# Side-chain chemistry at a strand and helix site on a PH domain-containing protein

A site built from β-strands, a helix and loops poses a mixed chemical problem: a binder has to pair with exposed backbone, cover nonpolar side chains and accommodate nearby charges, all in one pose. Here the target was a PH domain-containing protein from Saprolegniaceae, possibly a single domain of it, and the binder was a 63-residue minibinder. All structures and binding outcomes below were computed, and none was measured.

Target sequence: MVHDGFLIRHAGKKAHVCFFRLEEGYLKYYANDKLIGDLRLSGCRVSVKAHRRDDHVQNTFRIETQRVLVKDRTYTLAPPEMLELTAATTEARSLWGRAILTWQRRYFAEPASLSPSEHEATRAALEAIVKTSLKPLGSPSRYFITLPSRSLRKSLSSTFHFPPSTRSQTPVLTFTLPTHAPVTIAS

Starting binder sequence: MIEISFWDLGKYGPIVQIFKDDSLILLAKISDKIAKQFTLKDGKQTEKEITIKEAQEIVDKYL

Predicted starting complex, target first:
């Protein structure tokens, strides 16, 4: 089962409604039925938190991801990537947070799917928010609710050169807490 | 402010963290059948086994 739905994507000072699909460790998003970007969750530290906007648009949250790099049982983090998203309702925002947890499907229960009519109602509500309360990024997108249900791609077979680490780091199996005390997680 | 973080460590399963106003609410390692909750008190780290369902209920409370 794939978790998907419409969200407002904030791109700088502008915003647009996109269709989001959580698929095999990626959060992919589409405009006009075309894939326009993604956010990798697999192999990453994924952070989700609510965000209060200055324009008073409600139900906004941020997803931040950092690739986890491992050497000799030590972990370091690559520079972050981020999405700022607005859901149609508070419940939808909470369900998206839970969907991120269920992307692995082995540990937590998955949230319920929306029907096609519920998706369209969500899209219309979000388009109204963009029109009345935000600065649109382009024209309102048109969607035909016949998006591909699955892709069986060998998508990650290519190896890329990683840039040199921006910091000299030794990966560690401990986590640094905001209280500055490390916590060791034994294997 | 609530922050939920997940670390994908491959075959070891996720590490889950929840902070509320910079206070640690949950630090757990999730496996296929159980979760290990870690606490740090007076510089001493201890661990406690909880169910996957208990871990999910804690996370859901702060979503």
């Amino acid at each position: 089962m794939v978790h998907d739905g419409f969200l407002i994507r904030h791109a700088g000072k502008k915003a647009h409604v996109c269709f989001f699909r959580l698929e095999e460790g990626y959060l992919k998003y589409y405009a006009n039925d075309k894939l326009i970007g993604d956010l990798r969750l697999s192999g990453c530290r994924v952070s989700v938190k609510a965000h209060r906007r200055d324009d008073h648009v409600q139900n906004t949250f941020r997803i931040e991801t950092q690739r986890v790099l491992v050497k000799d049982r030590t972990y370091t983090l690559a520079p972050p990537e981020m999405l700022e998203l607005t859901a149609a309702t508070t419940e939808a925002r909470s369900l998206w947070g839970r969907a991120i947890l269920t992307w692995q499907r082995r540990y937590f229960a998955e949230p319920a799917s929306l029907s096609p009519s519920e998706h369209e109602a969500t899209r219309a509500a979000l388009e109204a928010i963009v029109k009345t309360s935000l600065k649109p990024l382009g024209s309102p997108s048109r969607y035909f609710i016949t998006l591909p249900s699955r892709s069986l791609r060998k998508s990650l077979s290519s190896t890329f050169h990683f840039p040199p680490s921006t910091r000299s780091q030794t990966p560690v199996l401990t986590f640094t807490l905001p209280t500055h005390a490390p916590v060791t997680i034994a294997s | 402010m609530i922050e939920i973080s997940f670390w994908d460590l491959g075959k070891y399963g996720p590490i889950v963290q929840i902070f509320k106003d910079d206070s640690l609410i949950l630090l757990a390692k999730i496996s296929d059948k159980i979760a290990k909750q870690f606490t740090l008190k007076d510089g001493k780290q201890t661990e406690k086994e909880i169910t996957i369902k208990e871990a999910q209920e804690i996370v859901d409370k702060y979503l």

Each candidate was made from and compared with the template, the best design up to that point, beginning with the starting binder. Mutated residues belong to the binder, and the residues they contact belong to the target.

## 1. Candidate I4L, W7F

Both mutations lay in the binder's first strand, where Ile4 paired its backbone with Val48 and Trp7 rested against Arg45, Val68, Leu77 and Phe175. The candidate was predicted to impair binding and was discarded. It could not be placed reliably on the target. Phenylalanine may have covered less of the tryptophan's patch, although leucine's weaker preference for strands could also have contributed.

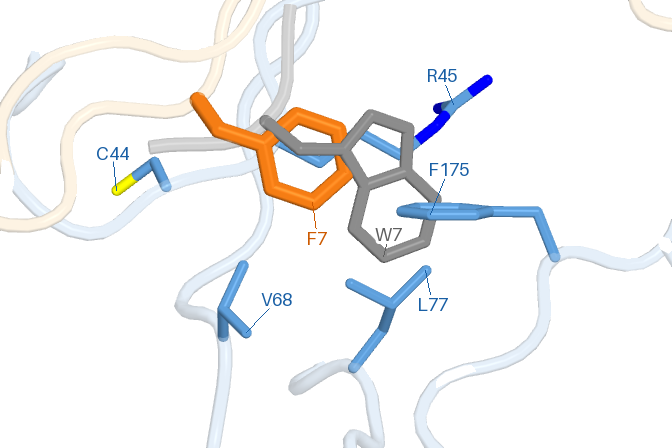
W7F, overlaid on the template pose, near Cys44, Arg45, Val68, Leu77 and Phe175, with the old side chain gray, the new one orange and target residues blue. Each close-up shows one of several predicted models, with close polar atoms joined by dashes; only those that persist from model to model count as bonds in the text.

## 2. Candidate K29R

Lys29, in the third strand, lay against Ile185. Arginine was inferior by the score, so lysine stayed. No dependable pose emerged. Since the charge was conserved, the broader guanidinium group may have fitted poorly beside a nonpolar partner.

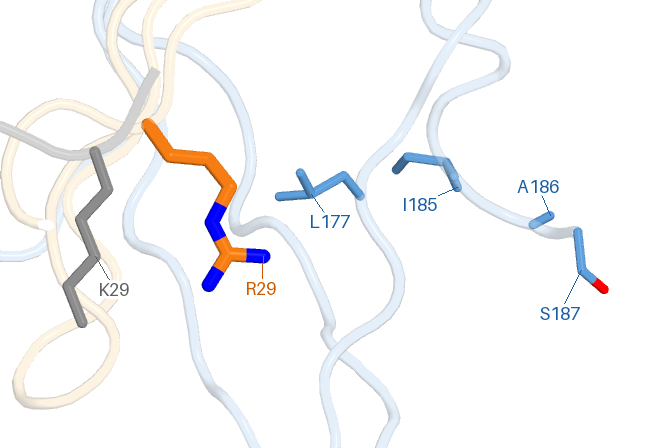
K29R with target residues Leu177, Ile185, Ala186 and Ser187.

## 3. Candidate W7K, Q45S

Trp7 covered the patch around Val68, Leu77 and Phe175, while Gln45, in the fifth strand, touched Thr184 and hydrogen-bonded to its backbone. Together the mutations were expected to reduce affinity sharply, and neither was kept. The binding mode was uncertain. Lysine would bring a positive charge to a largely nonpolar patch beside the target's Arg45, and serine might not reach Thr184; the two effects could not be separated.

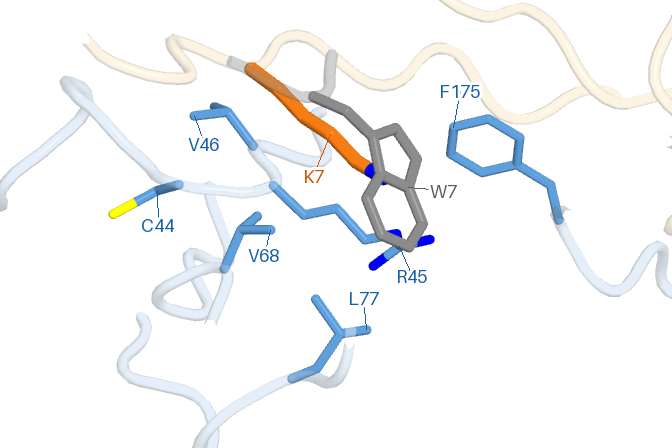
W7K, overlaid on the template pose, with Cys44, Arg45, Val46, Val68, Leu77 and Phe175.

## 4. Candidate D60W

Asp60, in the binder's helix, lay against Arg98 and formed a salt bridge with it. Tryptophan was predicted to impair binding and was not adopted. The complex was poorly defined, plausibly because a bulky neutral ring had replaced a small charge partner for the arginine.

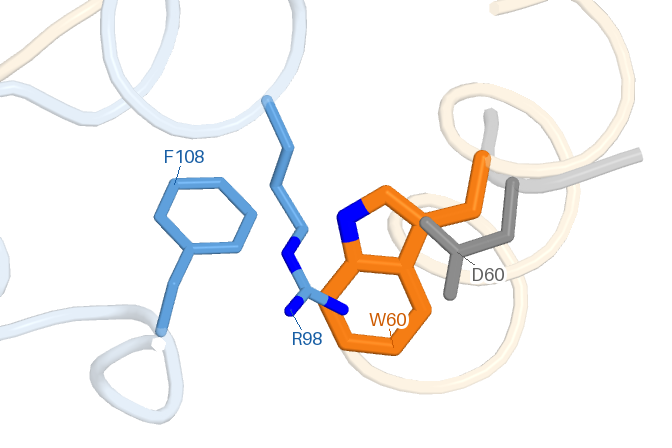
D60W beside the target's Arg98 and Phe108.

## 5. Candidate L24F

Leu24, in the third strand, only grazed Leu177. By the score, phenylalanine was inferior, and the template stood. No reliable pose was obtained, and so marginal an original contact did not explain the loss.

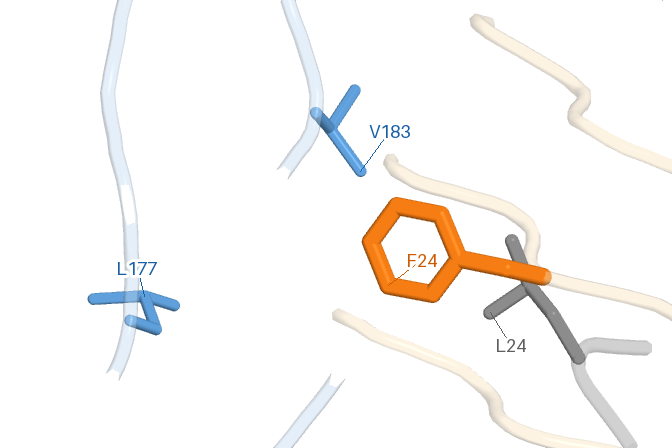
L24F with Leu177 and Val183 of the target.

## 6. Candidate S5I

Ser5, in the first strand, sat against Arg45 and Ser47. Predicted binding was essentially unchanged, and serine was retained. Isoleucine touched the same residues, but the pose shifted, and the binder lost the Phe6 contact with Leu101, the Asp32 salt bridge with Arg106 and the Gln45 packing against Thr184. The position apparently tolerated a β-branched nonpolar group without net benefit.

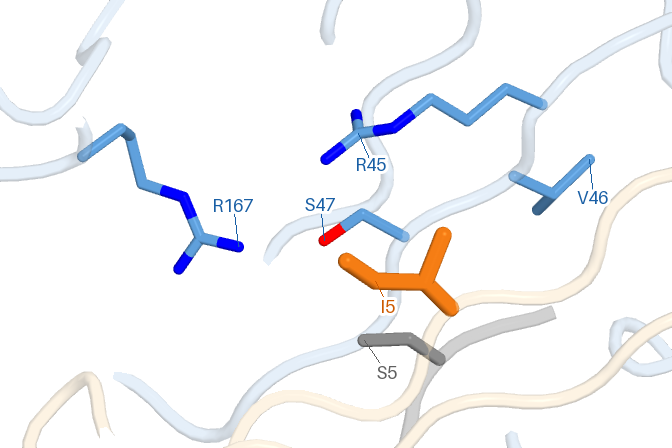
S5I among target residues Arg45, Val46, Ser47 and Arg167.

## 7. Candidate Q17F

Gln17, in the second strand, made only glancing contact with Phe175 and Leu177. A large reduction in affinity was expected with phenylalanine, which was dropped. The candidate had no well-defined pose. Nonpolar neighbours might have seemed suitable for a ring, and the contacts left the result unexplained.

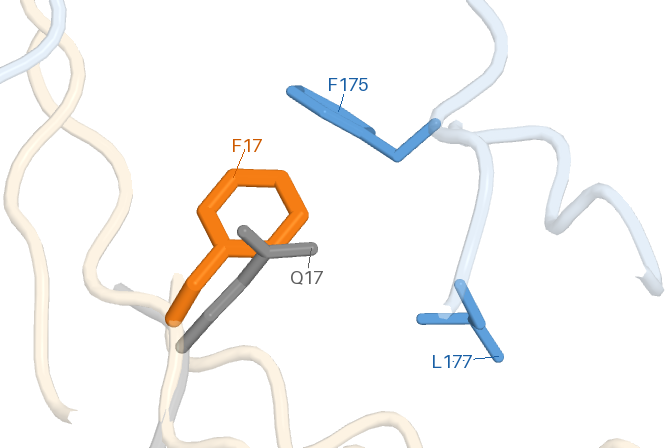
Q17F, overlaid on the template pose, near Phe175 and Leu177.

## 8. Candidate D8S, S31W

Asp8, in the first strand, paired its backbone with Cys44, hydrogen-bonded to the Gly43 backbone and touched Trp103. Ser31, in a loop, brushed Tyr107. The pair was far inferior by the score and was set aside. With no trustworthy pose, the cause remained open: serine may have supported the polar contacts less well, or tryptophan may have crowded Tyr107.

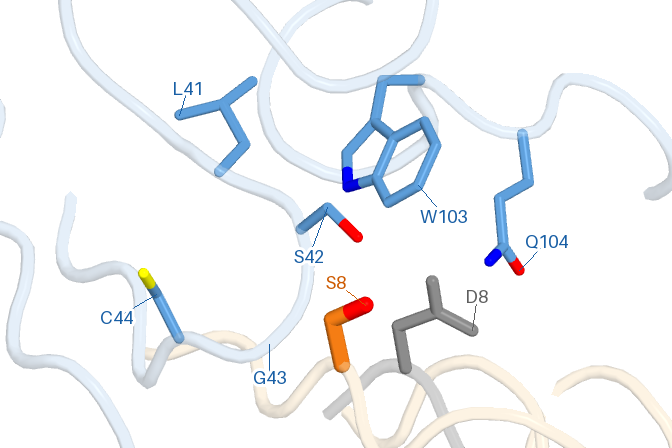
D8S with Leu41, Ser42, Gly43, Cys44, Trp103 and Gln104 of the target.

## 9. Candidate F6Q, I30N

Phe6, in the first strand, paired its backbone with Val46 and contacted Leu101, and Ile30, in the third, leaned on Tyr107. These mutations were predicted to impair binding and were not carried forward. The binder's placement was unresolved. Each put a polar amide against a hydrophobic surface, where losing its water would probably be costly, but neither was tested alone.

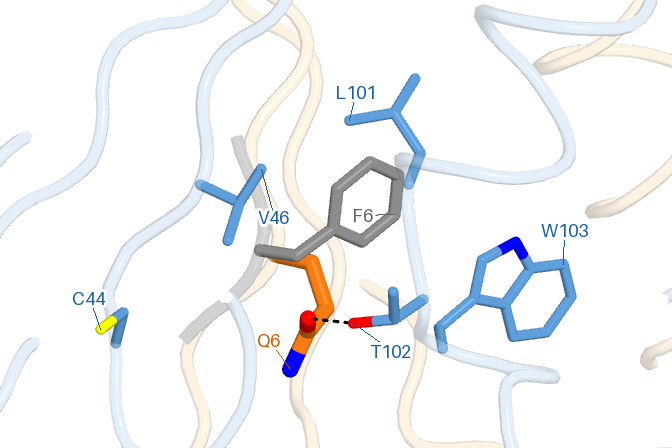
F6Q near the target's Cys44, Val46, Leu101, Thr102 and Trp103.

## 10. Candidate E3A, F19W

Glu3, in the first strand, formed a salt bridge with Arg45, hydrogen-bonded to Ser47 and touched Lys49. Phe19, in the second, met Leu177. Affinity was expected to fall, and the template was kept. No convincing pose was found. Alanine could supply neither polar interaction, although the larger ring at position 19 may have shared responsibility.

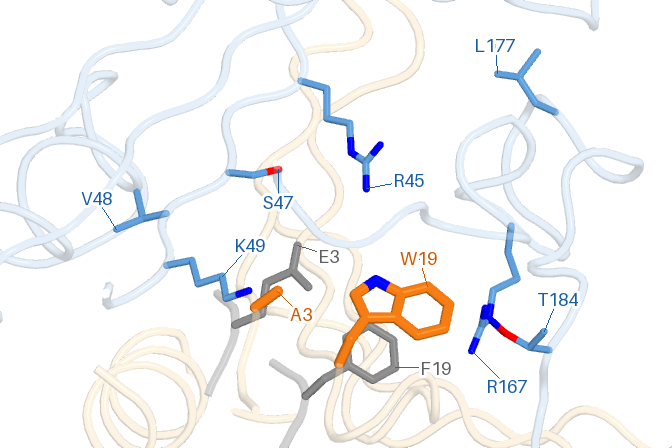
E3A and F19W with Arg45, Ser47, Val48, Lys49, Arg167, Leu177 and Thr184 of the target.

## 11. Candidate P14L, L63W

Pro14, in the second strand, touched Tyr107, and the C-terminal Leu63 lay along the target's helix at Ser94, Gly97 and Arg98. The candidate was predicted to improve binding greatly and became the template.

Leu14 contacted both Tyr107 and Phe108. Trp63 stayed against Ser94 and Gly97, reached across to Val48, Lys49, Ala50 and Phe61, and hydrogen-bonded to the backbone of Arg93 and Ser94. The binder's Gln56 lost its hydrogen bond to the Ala109 backbone. The indole probably suited the space between helix and strands, offering a broad face and a hydrogen-bond donor, while leucine covered more aromatic surface than proline. Their separate contributions were unknown.

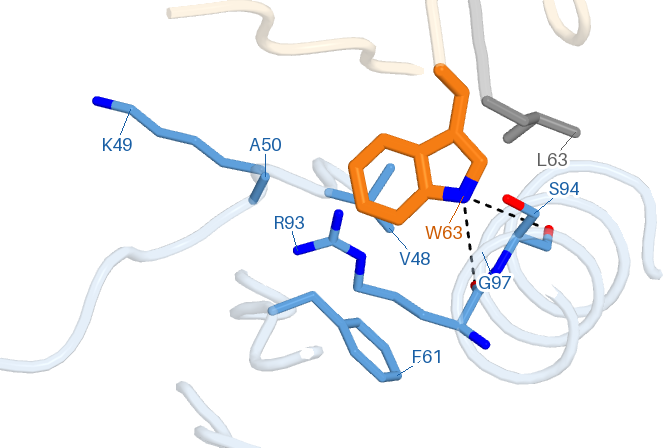
L63W with target residues Val48, Lys49, Ala50, Phe61, Arg93, Ser94 and Gly97.

## 12. Candidate F6L

In the new template, Phe6 retained its backbone pairing with Val46 and touched Leu101, Thr102 and Phe108. Leucine was superior by the score, and this candidate became the template.

Leu6 kept the pairing and the contacts with Leu101 and Phe108, but not Thr102. In the binder's helix, Ile52 now met Tyr107, Val59 met Leu101, and Gln56 regained its bond to the Ala109 backbone. The binder's Glu3 also no longer sat close to the like-charged Glu64 of the target. A smaller side chain that was still hydrophobic may have let the helix settle more closely.

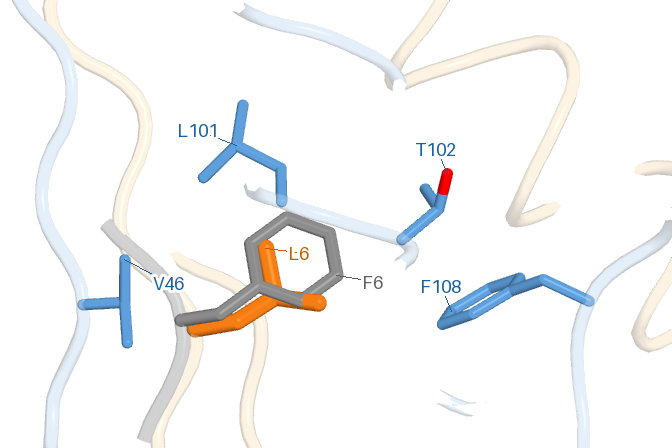
F6L beside Val46, Leu101, Thr102 and Phe108 of the target.

## 13. Candidate I2K

Ile2, in the first strand, skimmed Val48, Lys49 and Ala50. Lysine was expected to reduce affinity greatly and was rejected. No pose could be assigned with confidence. Repulsion from Lys49 or a less stable binder strand was conceivable, but the faint contacts did not settle the matter.

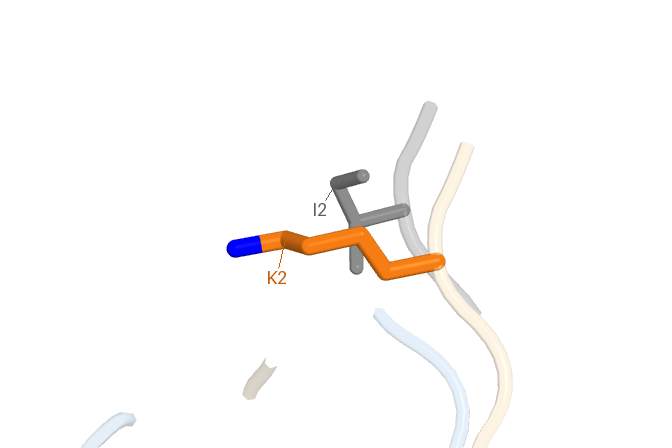
I2K, with no target residue close enough to be drawn.

## 14. Candidate I4G, L6H

Ile4 and Leu6 paired their backbones with Val48 and Val46, respectively; both touched Leu101, and Leu6 also met Phe108. The combination was predicted to impair binding severely, leaving the template in place. Its position on the target was indeterminate. Glycine would remove packing and loosen the strand, and histidine would add polarity to a hydrophobic contact, so either could have been responsible.

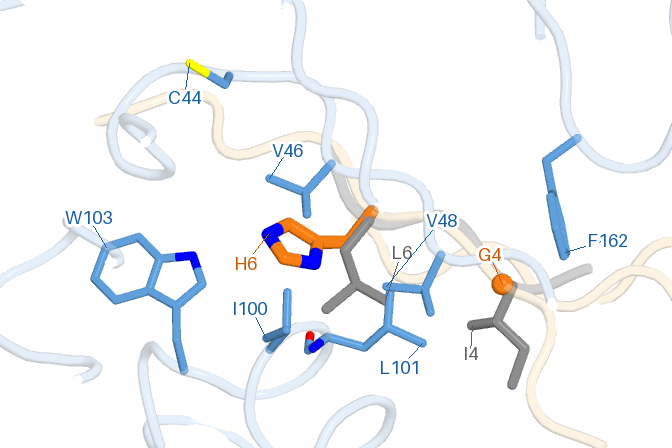
I4G and L6H with the target's Cys44, Val46, Val48, Ile100, Leu101, Trp103 and Phe162.

## 15. Candidate L24K, D60M

Leu24 had no persistent target contact in this template, whereas Asp60 touched Arg98 and shared a backbone hydrogen bond with it. The candidate was far inferior by the score and was discarded.

Lys24 likewise made no lasting contact, and Met60 kept the packing without the bond. In a shifted pose, the binder's Ser5 and Asp8 gained hydrogen bonds to Ser47 and Ser42, respectively, but Ser5 lost its packing against Ser47, and Leu6 and Leu14 both left Phe108. The new polar contacts apparently did not compensate for the lost packing, though which mutation drove this was unclear.

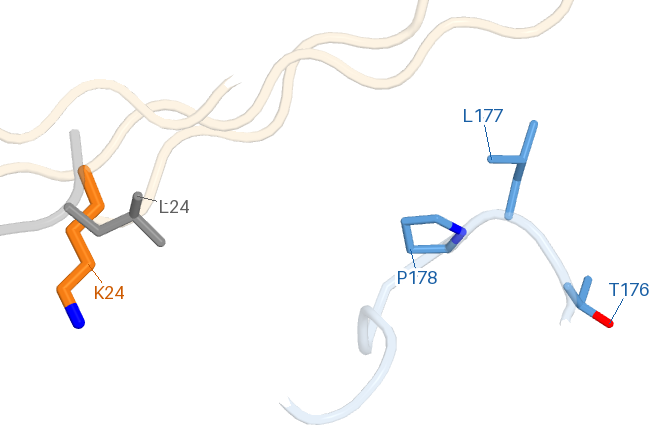
L24K near target residues Thr176, Leu177 and Pro178.

## 16. Candidate F38G, D60L

Phe38, in the fourth strand, no longer touched the target consistently, and Asp60 engaged Arg98 as before. Reduced affinity was expected, so neither mutation was kept.

Gly38 stayed off the target, and Leu60 preserved both interactions with Arg98. The pose nevertheless moved: the binder's Ser5 gained hydrogen bonds to Arg45 and Ser47, while Ile30 left Phe108, Ile52 left Tyr107 and Gln56 lost its bond to Ala109. Glycine may have weakened the binder's sheet, or the missing negative charge near Arg98 may have mattered.

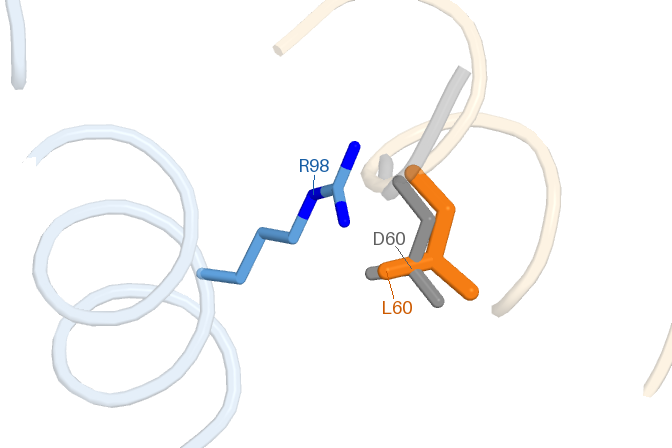
D60L beside the target's Arg98.

## 17. Candidate L27Y

Leu27, in the third strand, nestled against Phe175 and Ile185. Tyrosine was predicted to impair binding substantially, and leucine remained. No credible pose resulted, perhaps because a longer, rigid ring with a hydroxyl group fitted poorly in this nonpolar contact.

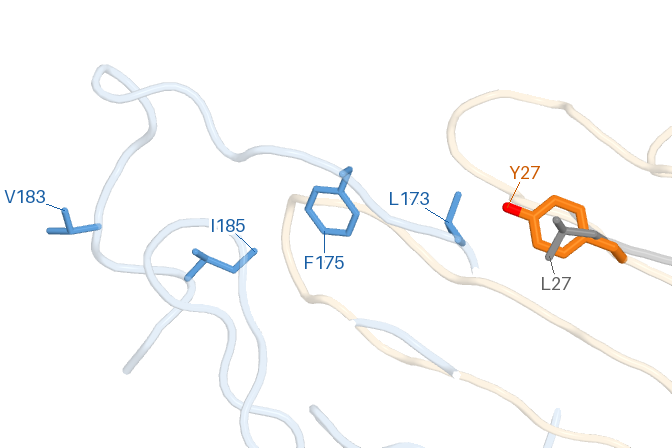
L27Y among Leu173, Phe175, Val183 and Ile185 of the target.

## 18. Candidate I30F, D32A

Ile30 rested on Tyr107 and Phe108, and Asp32, in a loop, only brushed Arg106 and Tyr107. By the score the candidate was far inferior, and it was not adopted.

Phe30 touched the same two rings, while Ala32 had no lasting contact. The pose shifted, bringing the binder's Tyr12 onto Val70 but separating Ser5 from Ser47, Leu6 from Phe108 and Ile52 from Tyr107. The larger ring may have displaced its neighbours, although removal of the charge near Arg106 could also have contributed.

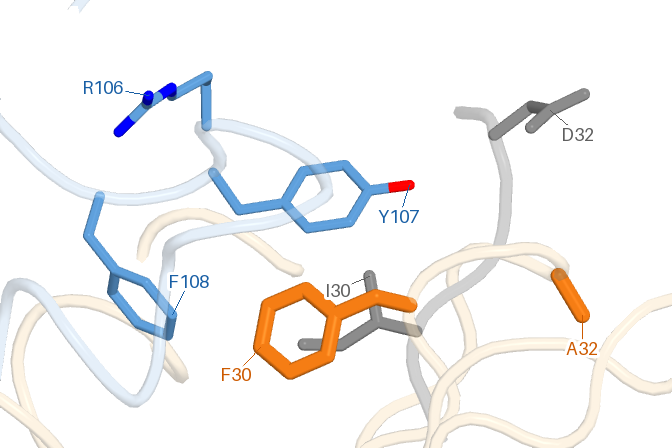
I30F and D32A with the target's Arg106, Tyr107 and Phe108.

## The final design

Candidate 12, carrying F6L, P14L and L63W, was the best overall. It was far superior to the starting binder by the score, and its interface was predicted with confidence.

Final binder sequence: MIEISLWDLGKYGLIVQIFKDDSLILLAKISDKIAKQFTLKDGKQTEKEITIKEAQEIVDKYW

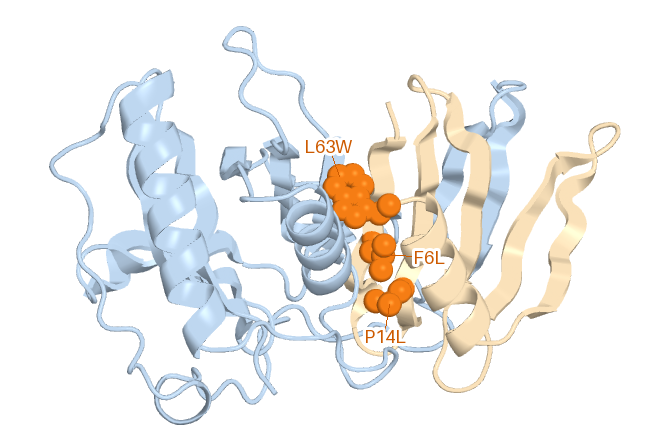
The final complex, with the target pale blue, the binder pale orange and side chains that differ from the start shown as orange spheres.

## What the predictions favored at this site

The predictions favored a binder strand paired through positions 4, 6 and 8 with the target's Val48, Val46 and Cys44. Along it, the preferred design had a β-branched hydrophobe at position 4 and a medium aliphatic side chain at position 6, both against Leu101, and tryptophan at position 7 over Val68, Leu77 and Phe175. Acidic residues at positions 3 and 8 supplied polar contacts, with Arg45 and Ser47 and with Gly43 and Gln104, respectively. Of these preferences, only leucine over phenylalanine at position 6 was isolated by a single mutation.

Beyond the strand, the favored arrangement placed the binder's Leu14 and Ile30 on the target's Tyr107 and Phe108, supported by helix residues Ile52 and Gln56, with Val59 on Leu101. It also had leucine at position 27 against Phe175 and Ile185, aspartate at position 60 beside Arg98, and a terminal tryptophan spanning the target's helix and strands.

The predictions argued against larger aromatics at positions 17, 24, 27 and 60, lysine at position 2 and arginine at position 29. Candidates that put polar groups into hydrophobic contacts or glycine into strands also fared poorly, although these mutations always came in pairs. Added bulk was favored only in the candidate whose new side chains reached additional target surface, and extra hydrogen bonds did not rescue poses that lost packing around Tyr107 and Phe108.